# Editing a nanobody against EPS8L2

The target is human epidermal growth factor receptor kinase substrate 8-like protein 2 (EPS8L2), possibly a single domain of it.

Target sequence: MHETSQYHVQHLATFIMDKSEAITSVDDAIRKLVQLSSKEKIWTQEMLLQVNDQSLRLLDIESQEELEDFPLPTVQRSQTVLNQLRYPSVLLLVCQDSEQSKPDVHFFHCDEVEAELVHEDIESALADCRLGKKMRPQTLKGHQEKIRQRQSILPPP

Starting nanobody: EVQLVESGGGLVQPGGSLRLSCAASGFTFSRYAMSWVRQAPGKGLEWVATISGSGGSTDYVDSVKGRFTISRDNAKKSLYLQMNSLRAEDTAVYYCAREPFRYYGSGKYFDHRGQGTLVTVSS

Backbone model:
């Protein structure tokens, strides 16, 4: 295995950054998350967030199944959101691959390692990726198809 | 504002067919997986079927496999459920439901649903 940092996180939400969703900025997305939290409409999911030299990966904690793979070139922004939610330590990621006309914003509660430390690790990986261009991800198309299949089918109980 | 409006319910004899429709507005329809759920009289909600945002993948509860077909038309922002070989146990209020965007959990959650349309299967 490559040198990989791994963090236990709780996925809070993902939104499409689009005018039809009333989300045209990160601040709009944060406001929507706050509104959902106040209405008790956040469905948290336990995940492992892996940071490696090619991508950010989300895995199911129990099965270790890959839930998402965000190639580093598709990560537009990493940001912390502190003390604006009932979750004290939140990381957001803005991602857009070549198949998407609009980016997505993803929110995670960082309960074991503070979001600022996870964010710094991600920023370091992004900086290294820009310097070492020959380490580009080779699975962008496969990644997108996997995500769409997972989003469309919920296992029955 | 997210709106989901179901139609097409009614009274039908056993073995008959109905086609339910759901008109969606107020969100990027093609990006969300959509489901049909139903509630029989005096019972809780039961998941019936799910279709991917693109329409490329579907899944059904075992009791309706082979009889019901979920479909969507993203250009018309519409969701459909073709129900064939209907049985008395299919009698329920049917709801069009939207899943949270990129939901990964094993439980079934829906962040919006419509008012429902009543399907009664009776002799």
């Amino acid at each position: 295995m490559h040198e990989t940092s791994q963090y236990h996180v709780q996925h809070l939400a993902t939104f499409i950054m689009d005018k039809s969703e009333a989300i045209t900025s990160v601040d709009d997305a944060i406001r929507k998350l706050v509104q959902l939290s106040s209405k008790e409409k956040i469905w948290t999911q336990e995940m492992l967030l892996q940071v490696n030299d090619q991508s950010l990966r989300l895995l199911d904690i129990e099965s270790q199944e890959e839930l998402e793979d965000f190639p580093l070139p598709t990560v537009q922004r990493s940001q912390t959101v502190l003390n604006q939610l009932r979750y004290p330590s939140v990381l957001l990621l803005v991602c857009q691959d070549s198949e998407q006309s609009k980016p997505d914003v993803h929110f995670f509660h960082c309960d074991e390692v503070e979001a600022e430390l996870v964010h710094e690790d991600i920023e370091s990986a992004l900086a290294d990726c820009r310097l070492g261009k020959k380490m580009r991800p080779q699975t962008l198309k496969g990644h997108q198809e996997k995500i769409r299949q997972r989003q469309s089918i919920l296992p029955p109980p | 504002e997210v709106q989901l409006v179901e139609s097409g319910g009614g009274l039908v004899q056993p073995g008959g067919s109905l086609r339910l429709s759901c008109a969606a507005s107020g969100f990027t329809f093609s990006r969300y997986a959509m489901s049909w759920v139903r509630q029989a009289p005096g019972k809780g909600l039961e998941w019936v079927a799910t279709i991917s945002g693109s329409g490329g993948s579907t899944d059904y509860v075992d009791s309706v496999k082979g009889r019901f077909t979920i479909s969507r038309d993203n250009a018309k922002k519409s969701l459909y459920l073709q129900m064939n070989s209907l049985r008395a146990e299919d009698t329920a209020v049917y709801y069009c439901a939207r899943e949270p965007f990129r939901y990964y959990g094993s439980g079934k959650y829906f962040d919006h649903r419509g008012q429902g349309t009543l399907v009664t299967v009776s002799s």

The target site includes strand residues His11 to Ile16, loops carrying Trp43, Asp60, Glu62 and Glu65, and a C-terminal stretch from Gln149 to Leu154. Numbering is sequential along each chain and follows no antibody scheme. All structures and binding outcomes here are computed, not measured.

## CDR1 and CDR2

Candidate 1 puts histidine in place of the binder's Tyr32 in CDR1 and glutamine in place of Ser52 in CDR2. Neither old residue has assignable contacts, because the starting design, our first baseline, cannot be placed reliably on the target. The variant is predicted to be probably the weaker binder, and the baseline stays. Its placement is also uncertain, so contacts offer no explanation.

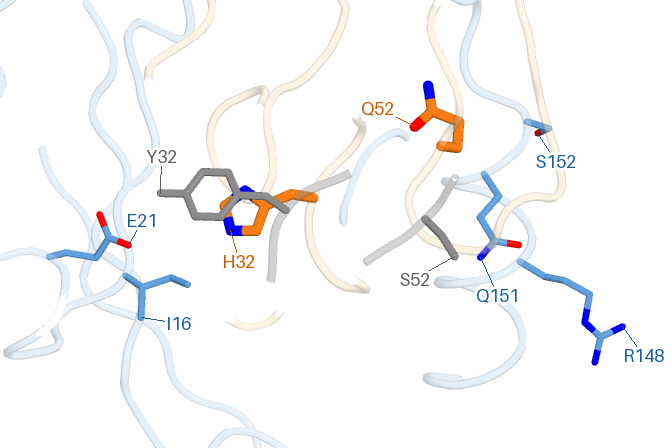
Histidine in place of Tyr32 and glutamine in place of Ser52, with old side chains gray, new ones orange, and target Ile16, Glu21, Arg148, Gln151 and Ser152 blue. Here and below, any dashes link polar atoms that lie close in one sampled model; a bond that most other predictions lack is treated as absent in the text.

## CDR3 and its surroundings

Candidate 2 has proline in place of Lys108 and tyrosine in place of His112, both in CDR3 and without defined contacts. The predicted outcome is a gain of affinity, and both edits enter the baseline. The binder now settles into a pose, with Pro108 grazing target Gln149 and Tyr112 finding no consistent partner. Proline may help by restricting the loop's shape, though neither edit is isolated.

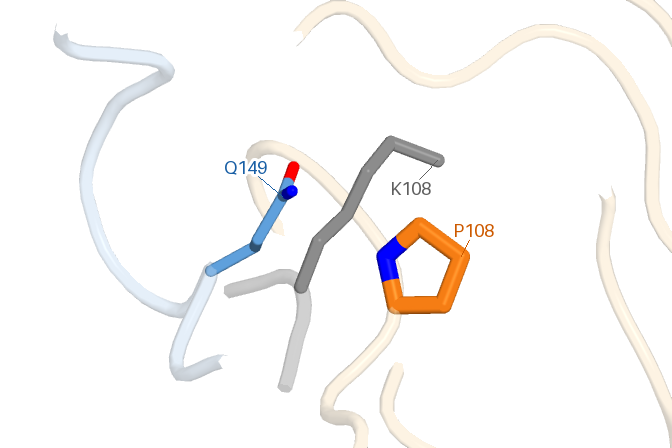
Proline in place of Lys108 beside target Gln149, with the old binder overlaid on the new pose.

Candidate 3 has tryptophan in place of Tyr104 and lysine in place of Pro108, the residue near target Gln149. Tyr104 rests against target Ala13, Phe15 and Leu36 and hydrogen-bonds to the backbones of Thr14 and Lys41. I'd call this pair a heavy loser for predicted binding, and it is dropped. No reliable pose remains. Tryptophan may be too bulky for the tyrosine's niche, but losing the proline could also matter.

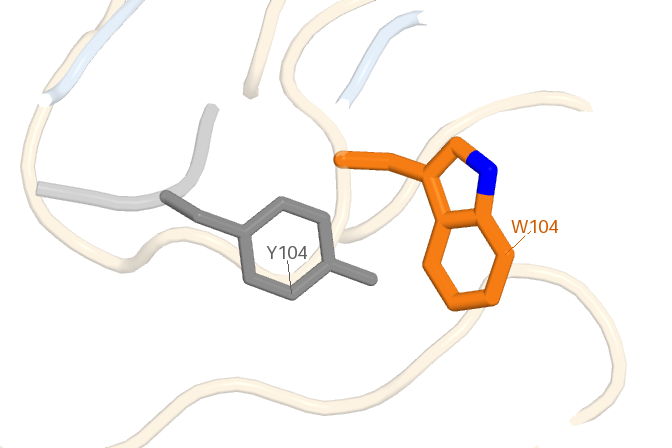
Tryptophan in place of Tyr104, with the old binder overlaid on the new pose and no target residue near enough to draw.

Candidate 4 has tyrosine in place of Gly107, which has no regular partner, and leucine in place of Pro108, which brushes target Gln149. Given these edits, the binder is expected to bind far better, and this becomes the baseline. Tyr107 lies against target Ile16, Arg150, Gln151 and Ser152, while Leu108 forms a backbone-to-backbone hydrogen bond with Gln151. Together they plausibly secure the target's C-terminal stretch, outweighing a lost salt bridge between binder Arg31 and target Glu62.

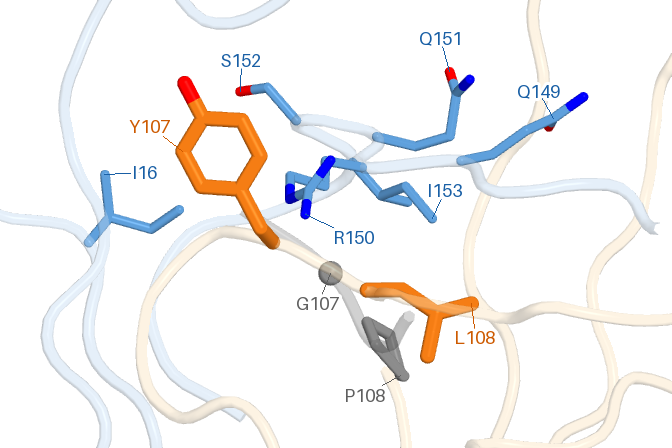
Tyrosine in place of Gly107 and leucine in place of Pro108, with target Ile16 and Gln149 to Ile153.

Candidate 5 has alanine in place of Phe101, leucine in place of Arg102 and histidine in place of Tyr107. Phe101 contacts target His11, Thr14, Leu58, Glu68 and His106. Arg102 pairs backbones with target Thr14 and leans on Trp43, while Tyr107 spans Ile16 and the C-terminal stretch. The model says these edits greatly weaken the interface, so they are discarded. The binder's position becomes uncertain. Removing the well-surrounded phenyl ring is a plausible cause, although the edits cannot be separated here.

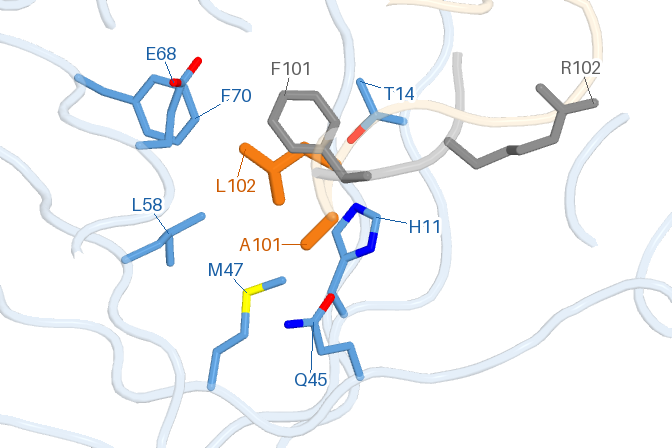
Leucine in place of Arg102 and alanine in place of Phe101, with the old binder overlaid on the new pose near target His11, Thr14, Leu58 and Glu68.

Candidate 6 has valine in place of Thr50 in CDR2, glycine in place of Tyr107 and lysine in place of Leu108. Thr50 touches target Trp43, and the other two hold the C-terminal stretch. In the prediction, the target probably finds this a looser partner, and the baseline stands. Val50 loses steady contact, while Gly107 and Lys108 only skim target Ile16 and Ile153, respectively. Reduced packing at both patches may be responsible.

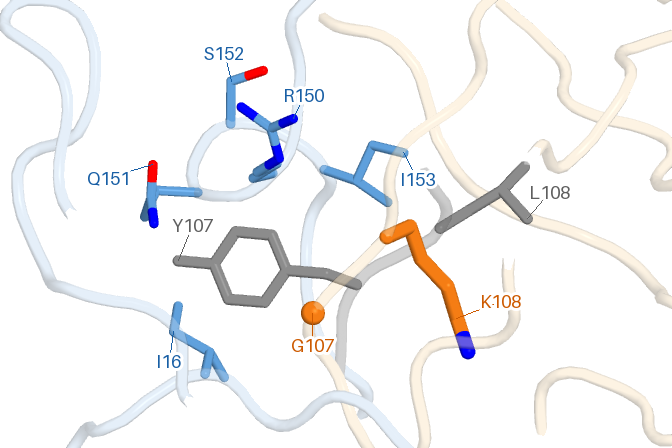
Glycine in place of Tyr107 and lysine in place of Leu108, with target Ile16 and Arg150 to Ile153.

Candidate 7 again has glycine in place of Tyr107 and lysine in place of Leu108, now with proline in place of Tyr112, which lightly touches target Glu65, Lys146 and Ile147. Built from the baseline, it is predicted to be much the weaker binder and is set aside. None of the new residues keeps a target contact. Binder Pro100 and Tyr103 also lose hydrogen bonds to target Gln45 and Asp104, and Phe101 leaves target His106, suggesting a disturbance across CDR3.

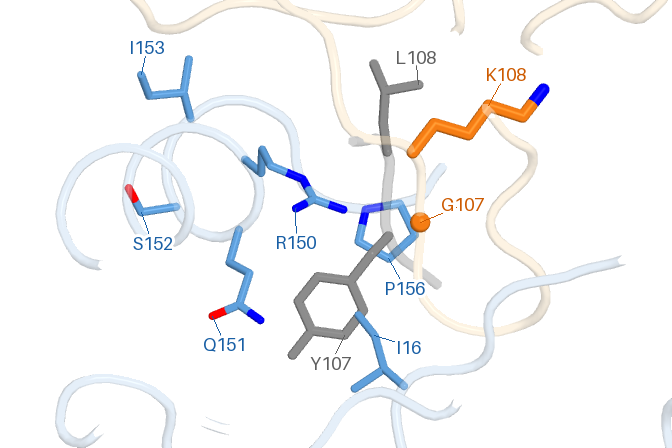
Glycine in place of Tyr107 and lysine in place of Leu108, with target Ile16, Arg150 to Ile153 and Pro156.

Candidate 8 edits the same residues along the target's C-terminal stretch: glycine in place of Tyr107, threonine in place of Leu108 and lysine in place of Tyr112. The predicted outcome is a large loss of affinity, leaving the baseline unchanged. There is no dependable pose to inspect. Candidates 6 to 8 all remove the ring at 107, which implicates it without isolating it.

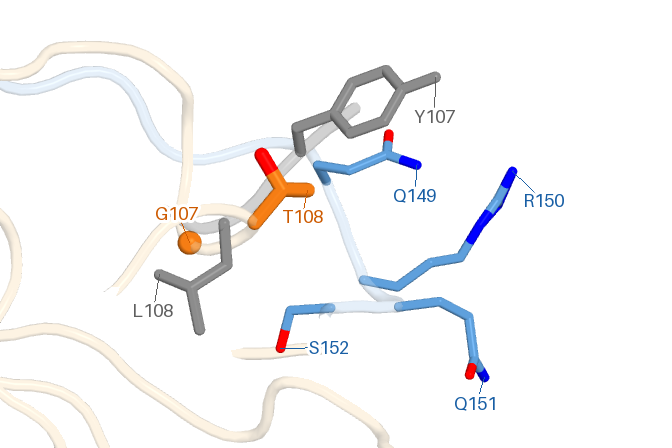
Glycine in place of Tyr107 and threonine in place of Leu108, with the old binder overlaid on the new pose near target Gln149 to Ser152.

## Around the target's acidic loop

Candidate 9 has lysine in place of Ser30 and asparagine in place of Arg31 in CDR1, glutamine in place of framework Lys65, and lysine in place of both Leu108 and Tyr112. Ser30 and Lys65 have no lasting contacts, while Arg31 forms a salt bridge with target Asp60 and a hydrogen bond to the Glu46 backbone. Leu108 bonds to the backbone of target Gln151, and Tyr112 grazes Glu65, Lys146 and Ile147.

I'd call this set a winner for predicted binding, and all five edits carry forward. Lys30 forms a salt bridge with target Glu62. Asn31, Lys108 and Lys112 make only glancing contacts, and Gln65 makes no steady one. The new charge pair is an appealing explanation, but no single edit can take the credit.

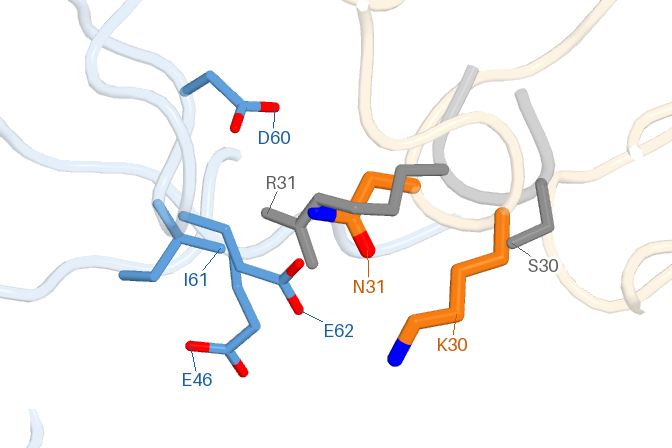
Asparagine in place of Arg31 and lysine in place of Ser30, with target Glu46, Asp60, Ile61 and Glu62.

Candidate 10 has histidine in place of Asp111, a CDR3 residue close to the similarly charged target Glu65. The model says this sharply weakens the interface, so aspartate stays. The variant cannot be placed with confidence. Relieving repulsion would ordinarily help, and the target contacts do not explain the result; perhaps Asp111 supports the loop's own shape.

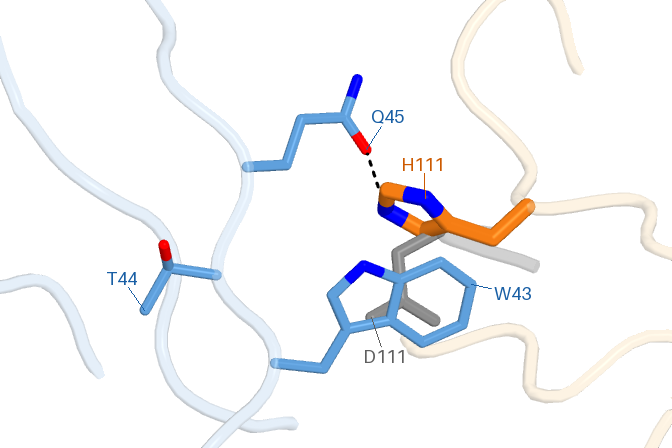
Histidine in place of Asp111, with the old binder overlaid on the new pose near target Trp43, Thr44 and Gln45.

## CDR3 beside target Ile16, Glu21 and Ile153

Candidate 11 has histidine in place of Tyr107, which now rests on target Ile16 and Ser152. With this edit, the target is predicted to find an essentially unchanged partner, and the baseline keeps tyrosine. His107 still lies against Ile16, suggesting that a smaller aromatic ring suffices. This also points toward the edits at 101 and 102 as the trouble in candidate 5.

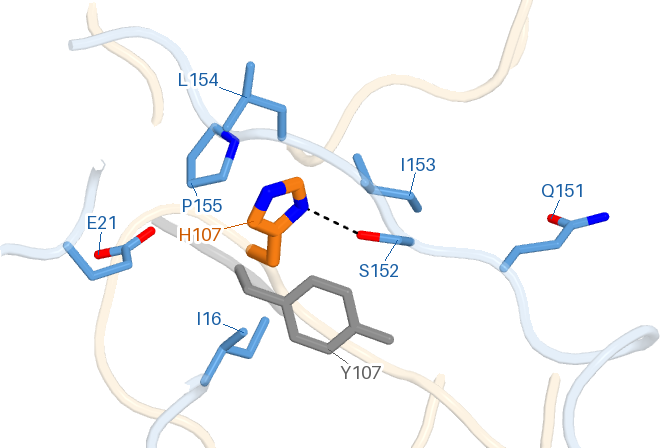
Histidine in place of Tyr107, with target Ile16, Glu21 and Gln151 to Pro155.

Candidate 12 has leucine in place of Lys108, which skims target Gln151 and Ile153. The variant is modelled as neither appreciably stronger nor weaker, and is not adopted. Leu108 brushes target Ile153 and Leu154. Binder Tyr107 gains contact with Ile153 and Pro156, and Tyr109 replaces Phe110 against Ile153, while binder Thr28 loses its hydrogen bond to target Glu62. These exchanges may roughly cancel.

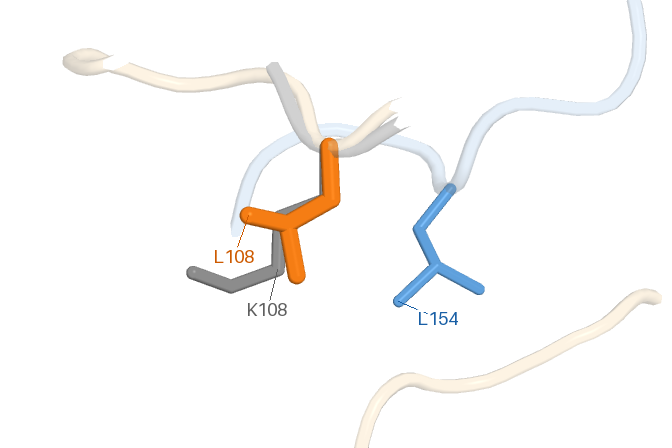
Leucine in place of Lys108, with target Leu154.

Candidate 13 has threonine in place of Gly105, which just reaches target Glu21. The predicted outcome is a loss of affinity, so glycine remains. Thr105 presses against Glu21, and binder Ser106 loses its backbone hydrogen bond to that residue. Binder Tyr103 and Arg113 gain packing with target Arg150 and Pro156, respectively. The branched side chain may crowd a polar contact worth more than the added packing.

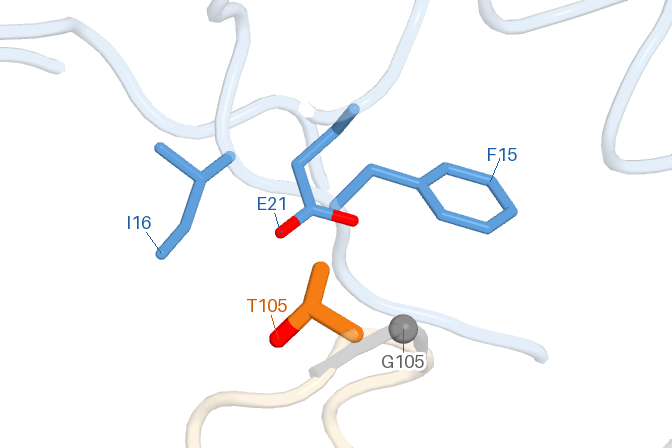
Threonine in place of Gly105, with target Phe15, Ile16 and Glu21.

Candidate 14 combines histidine in place of Tyr107, which contacts target Ile16 and Ser152, with leucine in place of Lys108, loosely beside Gln151 and Ile153. I'd call the pair about neutral for predicted binding, and the baseline holds. His107 retains Ile16, and Leu108 grazes Ser152 and Ile153. Binder Tyr109 gains hydrogen bonds to target Arg150 and Gln151, perhaps offsetting those lost from binder Thr28 to Glu62 and from Tyr103 to Arg150.

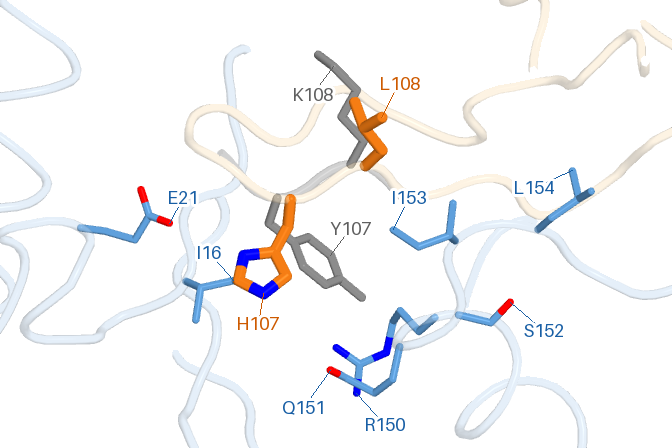
Histidine in place of Tyr107 and leucine in place of Lys108, with target Ile16, Glu21 and Arg150 to Leu154.

## The whole interface

Candidate 9 is the best design overall, with a confidently modelled interface and far better predicted binding than the start. Its net changes are Lys30, Asn31, Gln65, Tyr107 and Lys112.

Final nanobody: EVQLVESGGGLVQPGGSLRLSCAASGFTFKNYAMSWVRQAPGKGLEWVATISGSGGSTDYVDSVQGRFTISRDNAKKSLYLQMNSLRAEDTAVYYCAREPFRYYGSYKYFDKRGQGTLVTVSS

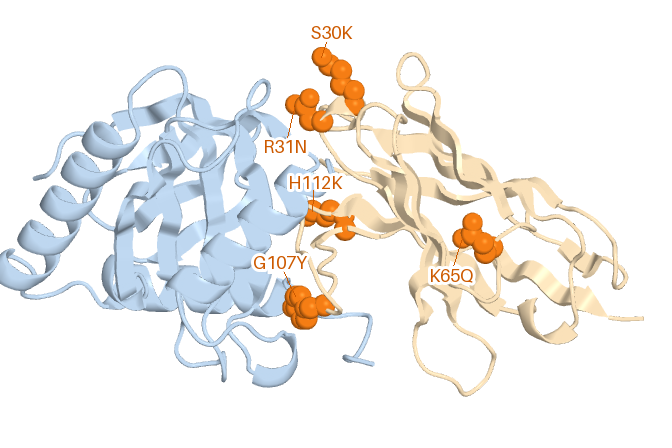
The final complex, with the target pale blue, the binder pale orange and side chains that differ from the start as orange spheres.

The predictions favor an aromatic CDR3 laid along the target's strand. Binder Phe101, Tyr103 and Tyr104 supply packing, while Arg102 and Tyr104 pair backbones with target Thr14. Position 107 appears to want a ring against target Ile16, either tyrosine or histidine. With that ring present, 108 accepts lysine or leucine.

Around this core, the favored design meets target Asp60 and Glu62 with hydrogen-bond donors at binder Thr28 and Tyr32 and a positive charge at 30. Binder Arg98 pairs with target Glu65, and the small side chains of Ala33, Thr50, Ser52 and Ser57 accommodate target Trp43.

Single edits argue for keeping binder Gly105 and Asp111, even though extra packing or less repulsion looks attractive. Combined edits argue, less directly, against glycine at 107, tryptophan at 104, proline at 112, and replacing Phe101 and Arg102 together.